Student: The target is a bacterial DUF4248 domain-containing protein: MPDEDFKIRSYGFQELAQLYLPHIQPRSASIRLRAWIDRSPELSQKLENLGLLKGCRILTPEMVREIVKVVGKP

The starting nanobody is: QVQLVESGGGLVQAGGSLRLSCGASGTLLKYYNVGWYRQASGKQRELVASITTKGSTNYADSVKGRFTISRDNAKNTVYLQMNSLKPEDTAVYYCKAIFTGRWSTLEYWGQGTQVTVSS

Modelled complex:
Amino acid sequence: MPDEDFKIRSYGFQELAQLYLPHIQPRSASIRLRAWIDRSPELSQKLENLGLLKGCRILTPEMVREIVKVVGKP
Amino acid sequence: QVQLVESGGGLVQAGGSLRLSCGASGTLLKYYNVGWYRQASGKQRELVASITTKGSTNYADSVKGRFTISRDNAKNTVYLQMNSLKPEDTAVYYCKAIFTGRWSTLEYWGQGTQVTVSS
Repeated sequence: MPDEDFKIRSYGFQELAQLYLPHIQPRSASIRLRAWIDRSPELSQKLENLGLLKGCRILTPEMVREIVKVVGKP
Repeated sequence: QVQLVESGGGLVQAGGSLRLSCGASGTLLKYYNVGWYRQASGKQRELVASITTKGSTNYADSVKGRFTISRDNAKNTVYLQMNSLKPEDTAVYYCKAIFTGRWSTLEYWGQGTQVTVSS
């Protein structure tokens, strides 16, 4: 049986994207996660309020929780 | 899907007033900068008024003191109050909503509403 052990913790942005899309290239996975975030103004605003900075590649547990609420678990 | 719908246009005498509404479905306008644009027959579309997410407003010189843009986030609607209308205000009026995301921009236009000001 598949192991359902996704946990809310810090992830690299590309690391989290690859959990959602493990069968495509890592850069492509990151591009898709960016698009999912940008298409939700509410999520985008929440992430900015939580301190997502330009060039930051690390997502805090709170940021991950907000992404999962909108996008679903990987 | 996101859709913007303008309403409140029509025929009005010079000196009269109209209130345009821009309602949204599929998204919340509170996240968007919103502008009203107009296009008179044979002319280019021009910005008339804009309002930011923080409530700052800007107006074209030709409408300052006569038009007021406002937003009601609870009704998911942006308004353009047009007073002291002149024949040169005759145009199709469009609303445009812009959200600037971290990596890309979302832009939406409404279909437009006709405003005709007669002498």

Tutor: All structures and binding effects here are computed, not measured.

Student: Numbering the nanobody sequentially, the first edit is S104K in CDR3. What happens?

Tutor: S104 hydrogen-bonds to target D38 through both backbone and side chain. With lysine, predicted affinity falls, and no reliable pose emerges. A long, positive side chain may suit this spot poorly, despite the nearby acid.

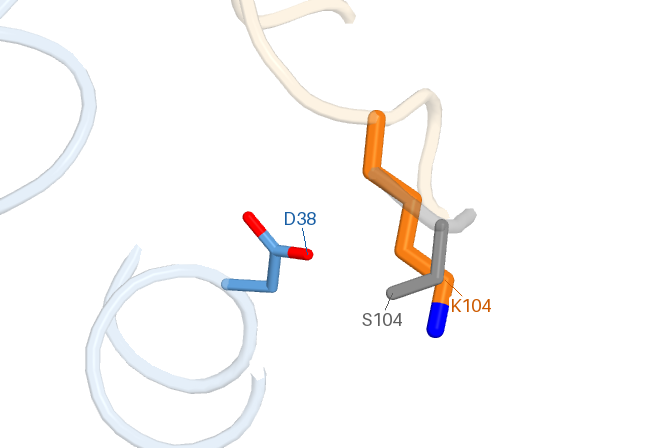
S104K beside target D38, with old side chains gray, new ones orange and target residues blue. In every panel, a dashed line is a polar contact in that particular model; the text goes by what most predictions agree on, which may be fewer bonds.

Student: What about F99Y, also in CDR3?

Tutor: F99 rests against P41 and S44 on a target helix. Predicted affinity falls, leaving the binding mode uncertain. Perhaps the added hydroxyl is hard to accommodate.

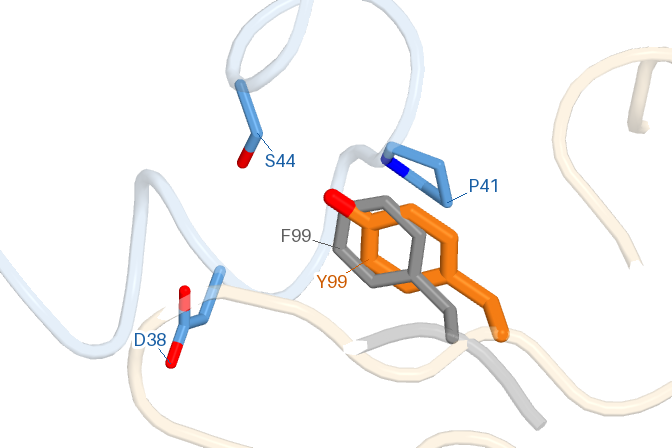
F99Y with target D38, P41 and S44.

Student: And Y32N/F99P?

Tutor: Y32, in CDR1, shares target P41 with F99. The pair lowers predicted affinity and gives no dependable pose. Losing two rings around that proline could explain it, though neither edit is isolated.

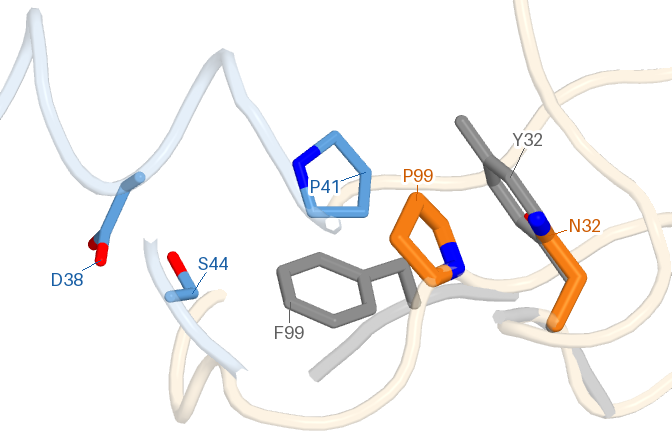
Y32N/F99P overlaid on the baseline pose, near target P41 and S44.

Student: How does W103Q/S104Y fare?

Tutor: W103 lies against target F13, R34, I37 and D38, and both it and S104 hydrogen-bond to D38. Predicted affinity falls, with no trustworthy placement. Glutamine would cover less of that patch, but either edit could be responsible.

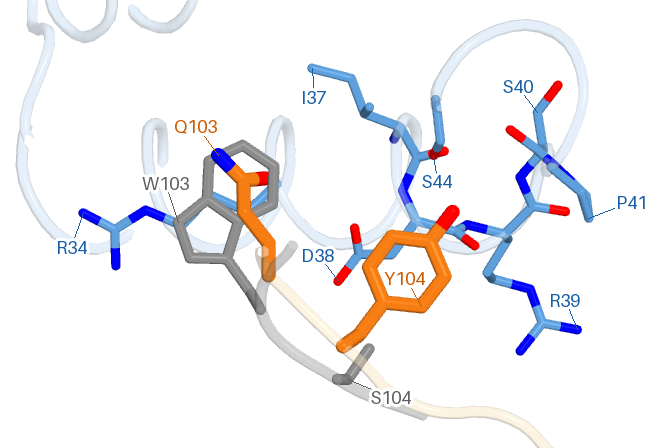
W103Q/S104Y overlaid on the baseline pose, near target R34, I37 and D38.

Student: What does Y32F do?

Tutor: Y32 touches only target P41. Predicted affinity falls here, and the pose is unresolved. The ring survives, so the hydroxyl may matter, though the contacts don't show how.

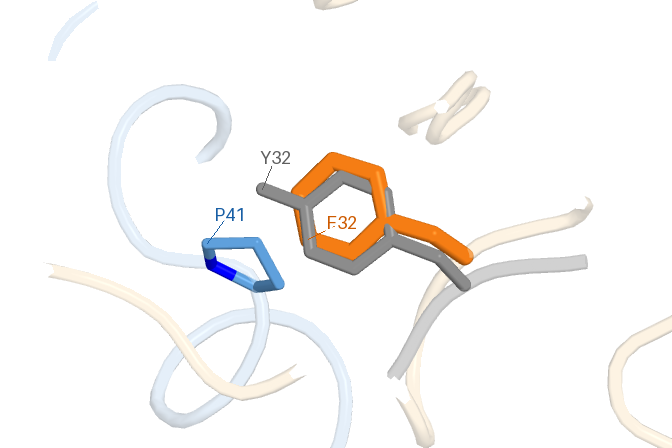
Y32F beside target P41.

Student: And Y32M/L106Y?

Tutor: Y32 meets target P41, while L106 in CDR3 leans on target R39. This design falls in predicted affinity and lacks a clear pose. The lost ring at 32 or the added bulk at 106 might be the cause.

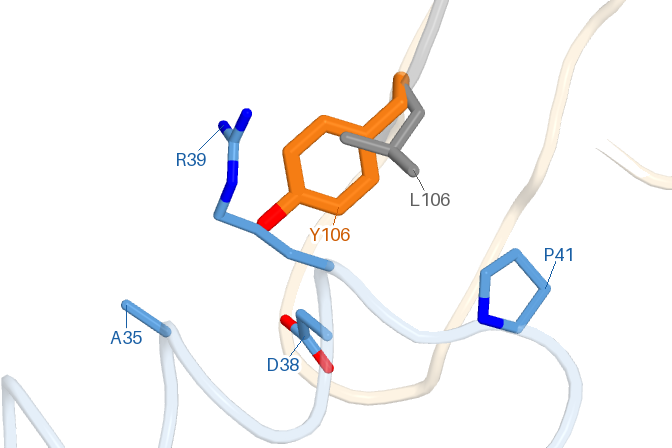
L106Y overlaid on the baseline pose, near target D38 and R39.

Student: What comes of T100S/R102L in CDR3?

Tutor: T100 has no stable target contact. R102 lies along target L52, L53 and K54, hydrogen-bonding to the backbone of L52 and, through its own backbone, to D38. Predicted affinity rises sharply, making this the baseline. S100 stays off the target, while L102 keeps the D38 bond and touches L52 and L53. Leucine plausibly suits those nonpolar neighbors and removes a positive charge beside K54, but T100S may contribute too.

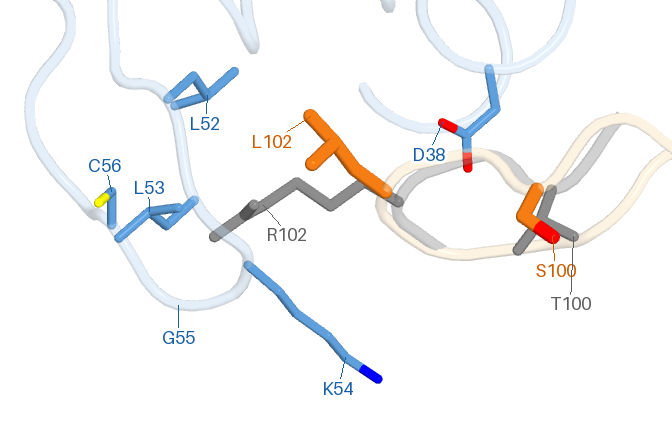
T100S/R102L with target D38, L52, L53 and K54.

Student: From that baseline, what about W103L?

Tutor: W103 now touches target K54 as well as F13, R34, I37 and D38. Predicted affinity falls steeply, and no convincing pose remains. Leucine is probably too small to span the surface that the indole ring covers.

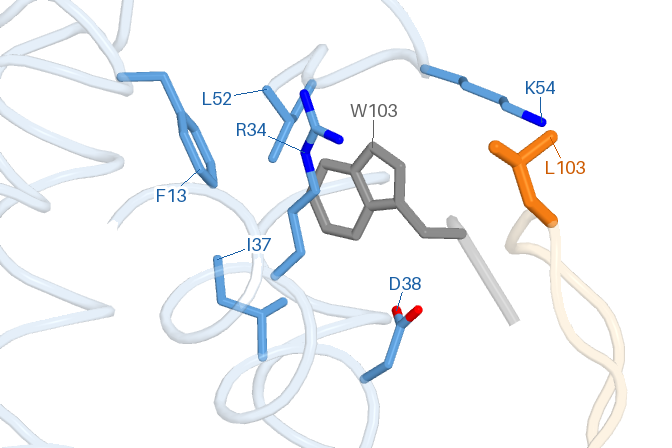
W103L overlaid on the baseline pose, near target F13, R34, I37 and D38.

Student: And G101R/L102F?

Tutor: G101 just grazes target D38, and L102 contacts L52 and L53 while bonding to D38. There is a large fall in predicted affinity, without a reliable pose. Both edits add bulk, so either could crowd the loop.

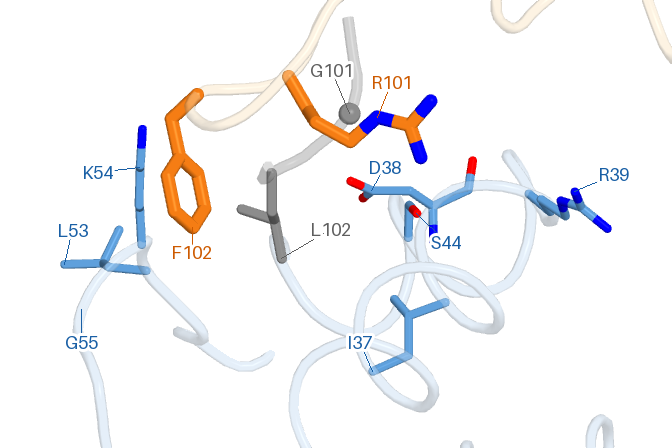
G101R/L102F overlaid on the baseline pose, near target D38, L53 and K54.

Student: How about Y32L/F99M?

Tutor: Both original rings sit on target P41, with F99 also reaching S44. Predicted affinity falls a long way, and the placement is uncertain. Aromatic faces often pair well with proline, which these replacements may fail to reproduce.

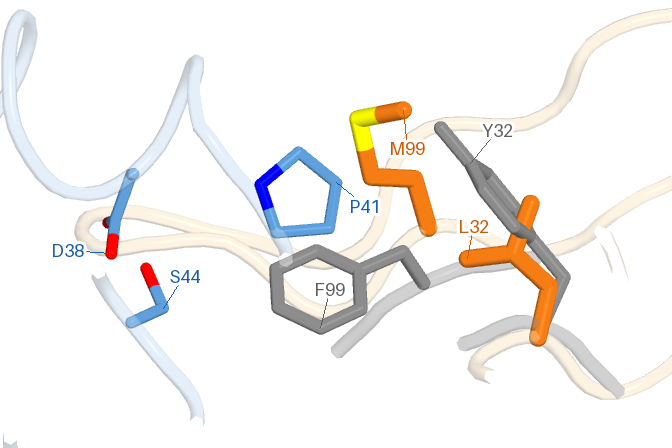
Y32L/F99M overlaid on the baseline pose, near target P41 and S44.

Student: What does F99I do alone?

Tutor: It replaces the ring against target P41 and S44. Predicted affinity falls heavily, with no settled pose. Being hydrophobic is apparently not enough here.

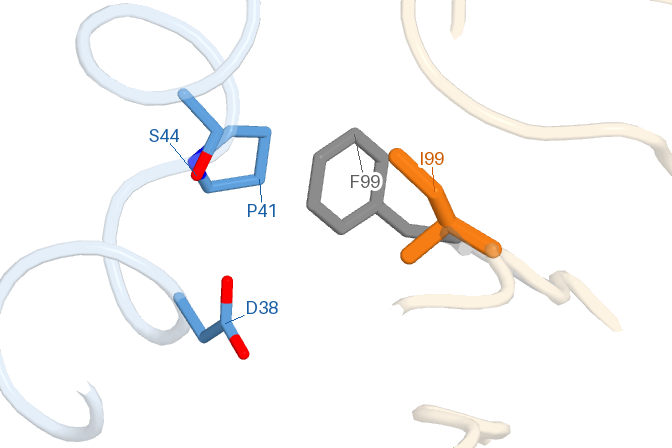
F99I overlaid on the baseline pose, near target P41 and S44.

Student: And F99V?

Tutor: The same ring on target P41 and S44 is removed, and predicted affinity is essentially unchanged, so the baseline stays. V99 touches only P41. Meanwhile, L102 trades target L53 for S44, and W103 gains target L52. That rearrangement may compensate for the smaller side chain.

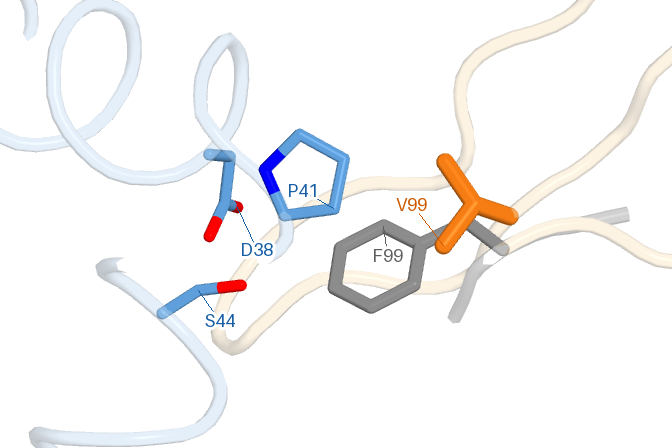
F99V with target D38, P41 and S44.

Student: What about F99W?

Tutor: This enlarges the ring facing target P41 and S44. Predicted affinity falls. W99 keeps both contacts and adds a hydrogen bond to the backbone of target D38, but L102 loses target L53. The new bond may come at the expense of neighboring packing.

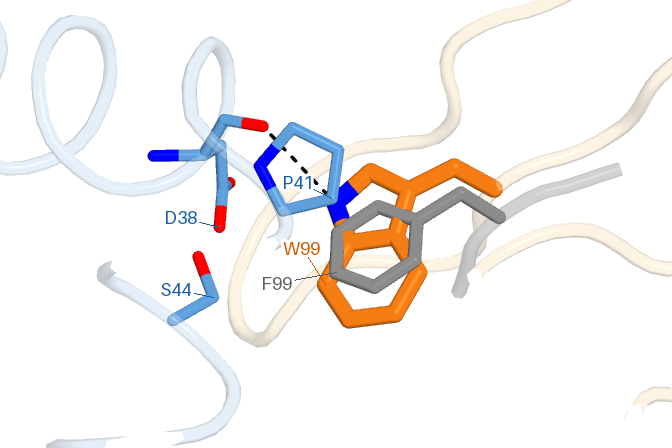
F99W with target D38, P41 and S44.

Student: And F99L?

Tutor: Leucine takes the ring's place at target P41 and S44. Predicted affinity falls sharply, and the pose is undetermined. The contacts don't explain why valine is tolerated while leucine and isoleucine are not.

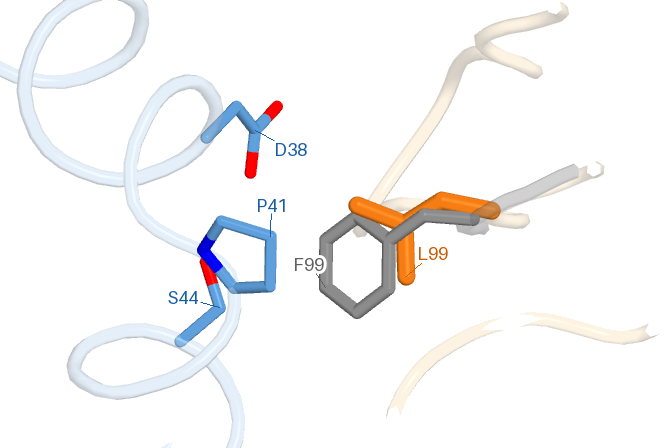
F99L overlaid on the baseline pose, near target P41 and S44.

Student: What happens with G101N?

Tutor: G101 only brushes target D38. The edit brings a large fall in predicted affinity and no dependable pose. Glycine may allow a backbone turn or close approach that a side chain disrupts.

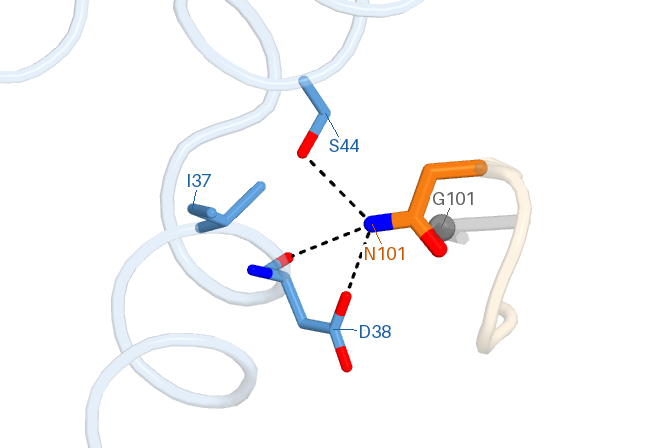
G101N with target I37, D38 and S44.

Student: And G101R by itself?

Tutor: It replaces the same glycine at the edge of target D38. Predicted affinity again falls steeply, with no clear pose. This edit thus suffices for a large loss without L102F, and two unlike replacements point to a need for glycine's smallness or flexibility.

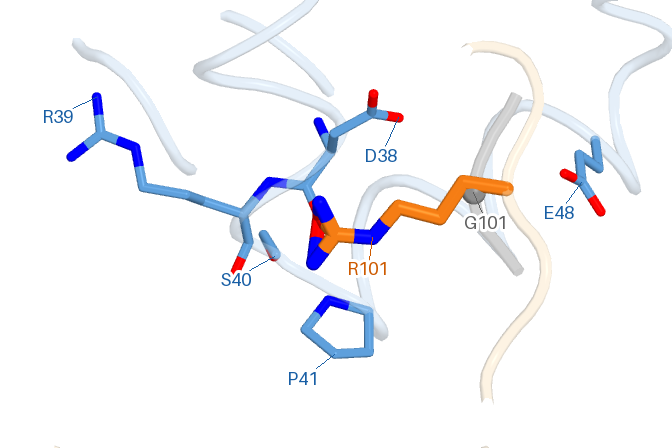
G101R with target D38, R39 and E48.

Student: How does F99V/L102M do?

Tutor: F99 contacts target P41 and S44, and L102 contacts L52 and L53 while bonding to D38. Together the edits lower predicted affinity. V99 makes no lasting contact, and Y31 in CDR1 loses target Q45. M102 keeps the D38 bond and touches target E48, L52 and K54. Since F99V alone is neutral, methionine seems the likelier cause, at least alongside valine.

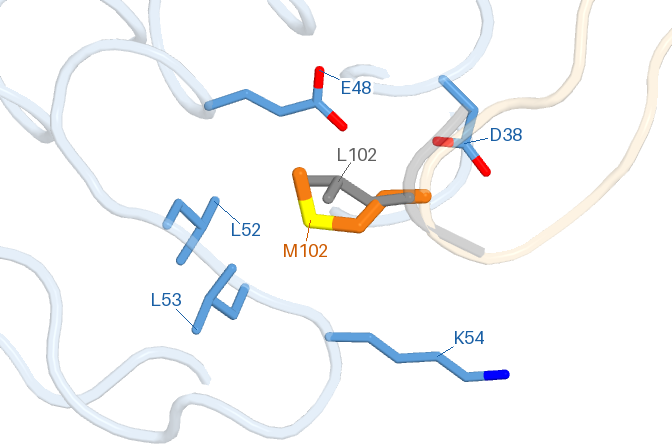
L102M with target D38, E48, L52 and K54.

Student: What about S104Y alone?

Tutor: S104 has its backbone and side-chain hydrogen bonds to target D38. Predicted affinity rises, and this becomes the baseline. Y104 keeps the backbone bond and lies against target R34, A35 and D38, while L102 loses target L53. The ring's packing along the helix probably outweighs the lost serine bond. That also casts suspicion on W103Q in the earlier pair, although the baseline differs.

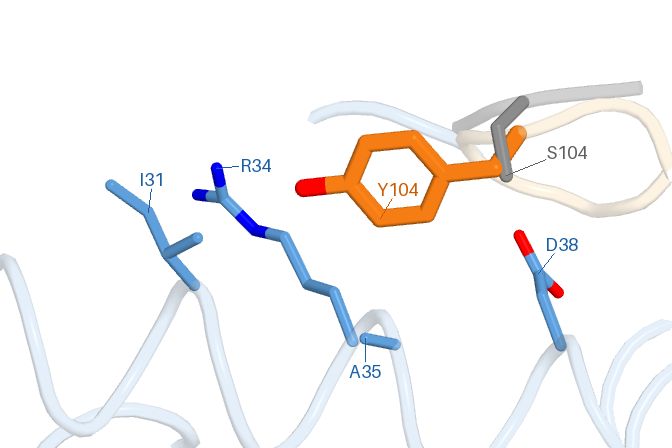
S104Y with target I31, R34, A35 and D38.

Student: And G55N in CDR2?

Tutor: The binder's G55 has no persistent target contact. Predicted affinity holds about level, so the edit is not kept. N55 also stays clear of the target, which likely explains the indifference.

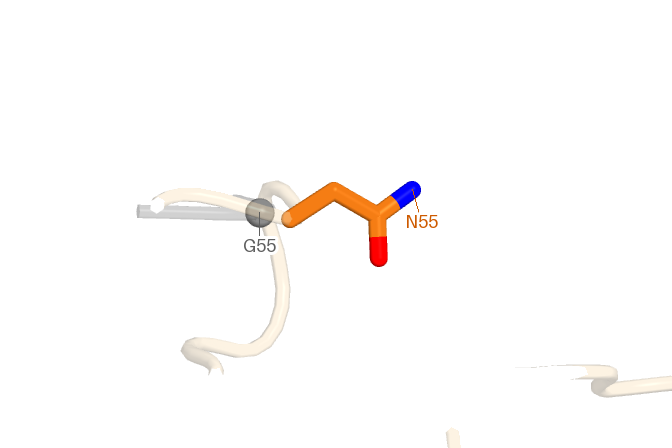
G55N, with no target residue close enough to be drawn.

Student: Which design is best overall?

Tutor: The one carrying T100S/R102L/S104Y, with predicted affinity far above the start and a confidently modelled interface: QVQLVESGGGLVQAGGSLRLSCGASGTLLKYYNVGWYRQASGKQRELVASITTKGSTNYADSVKGRFTISRDNAKNTVYLQMNSLKPEDTAVYYCKAIFSGLWYTLEYWGQGTQVTVSS

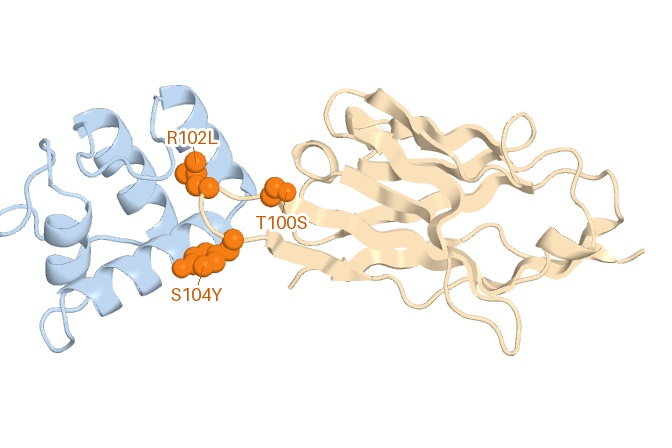
The final complex, with the target pale blue, the binder pale orange and the changed side chains as orange spheres.

Student: So what does this target want from a binder?

Tutor: The predictions favor a CDR3 whose backbone hydrogen-bonds to target D38 from positions 102, 103 and 104, with side chains covering the surrounding surface. They favor tryptophan at 103, spanning target F13, R34, I37, D38 and L52, and tyrosine at 104, against R34 and A35. Leucine is preferred at 102, with the caveat that it arrives together with T100S. In the final model it touches target E48 and L52, and its backbone also bonds to S44.

Around target P41, the predictions favor keeping tyrosine at binder position 32 and phenylalanine at 99, where valine is the only tested substitute that holds level. The binder's Y31 also contacts target P41, E42 and Q45, and L106 contacts R39, though neither is edited alone.

They argue against replacing G101, shrinking W103, putting lysine at 104 or removing the hydroxyl of Y32. At 99, they disfavor tyrosine, tryptophan, leucine and isoleucine, so neither similar chemistry nor an extra hydrogen bond guarantees a better fit.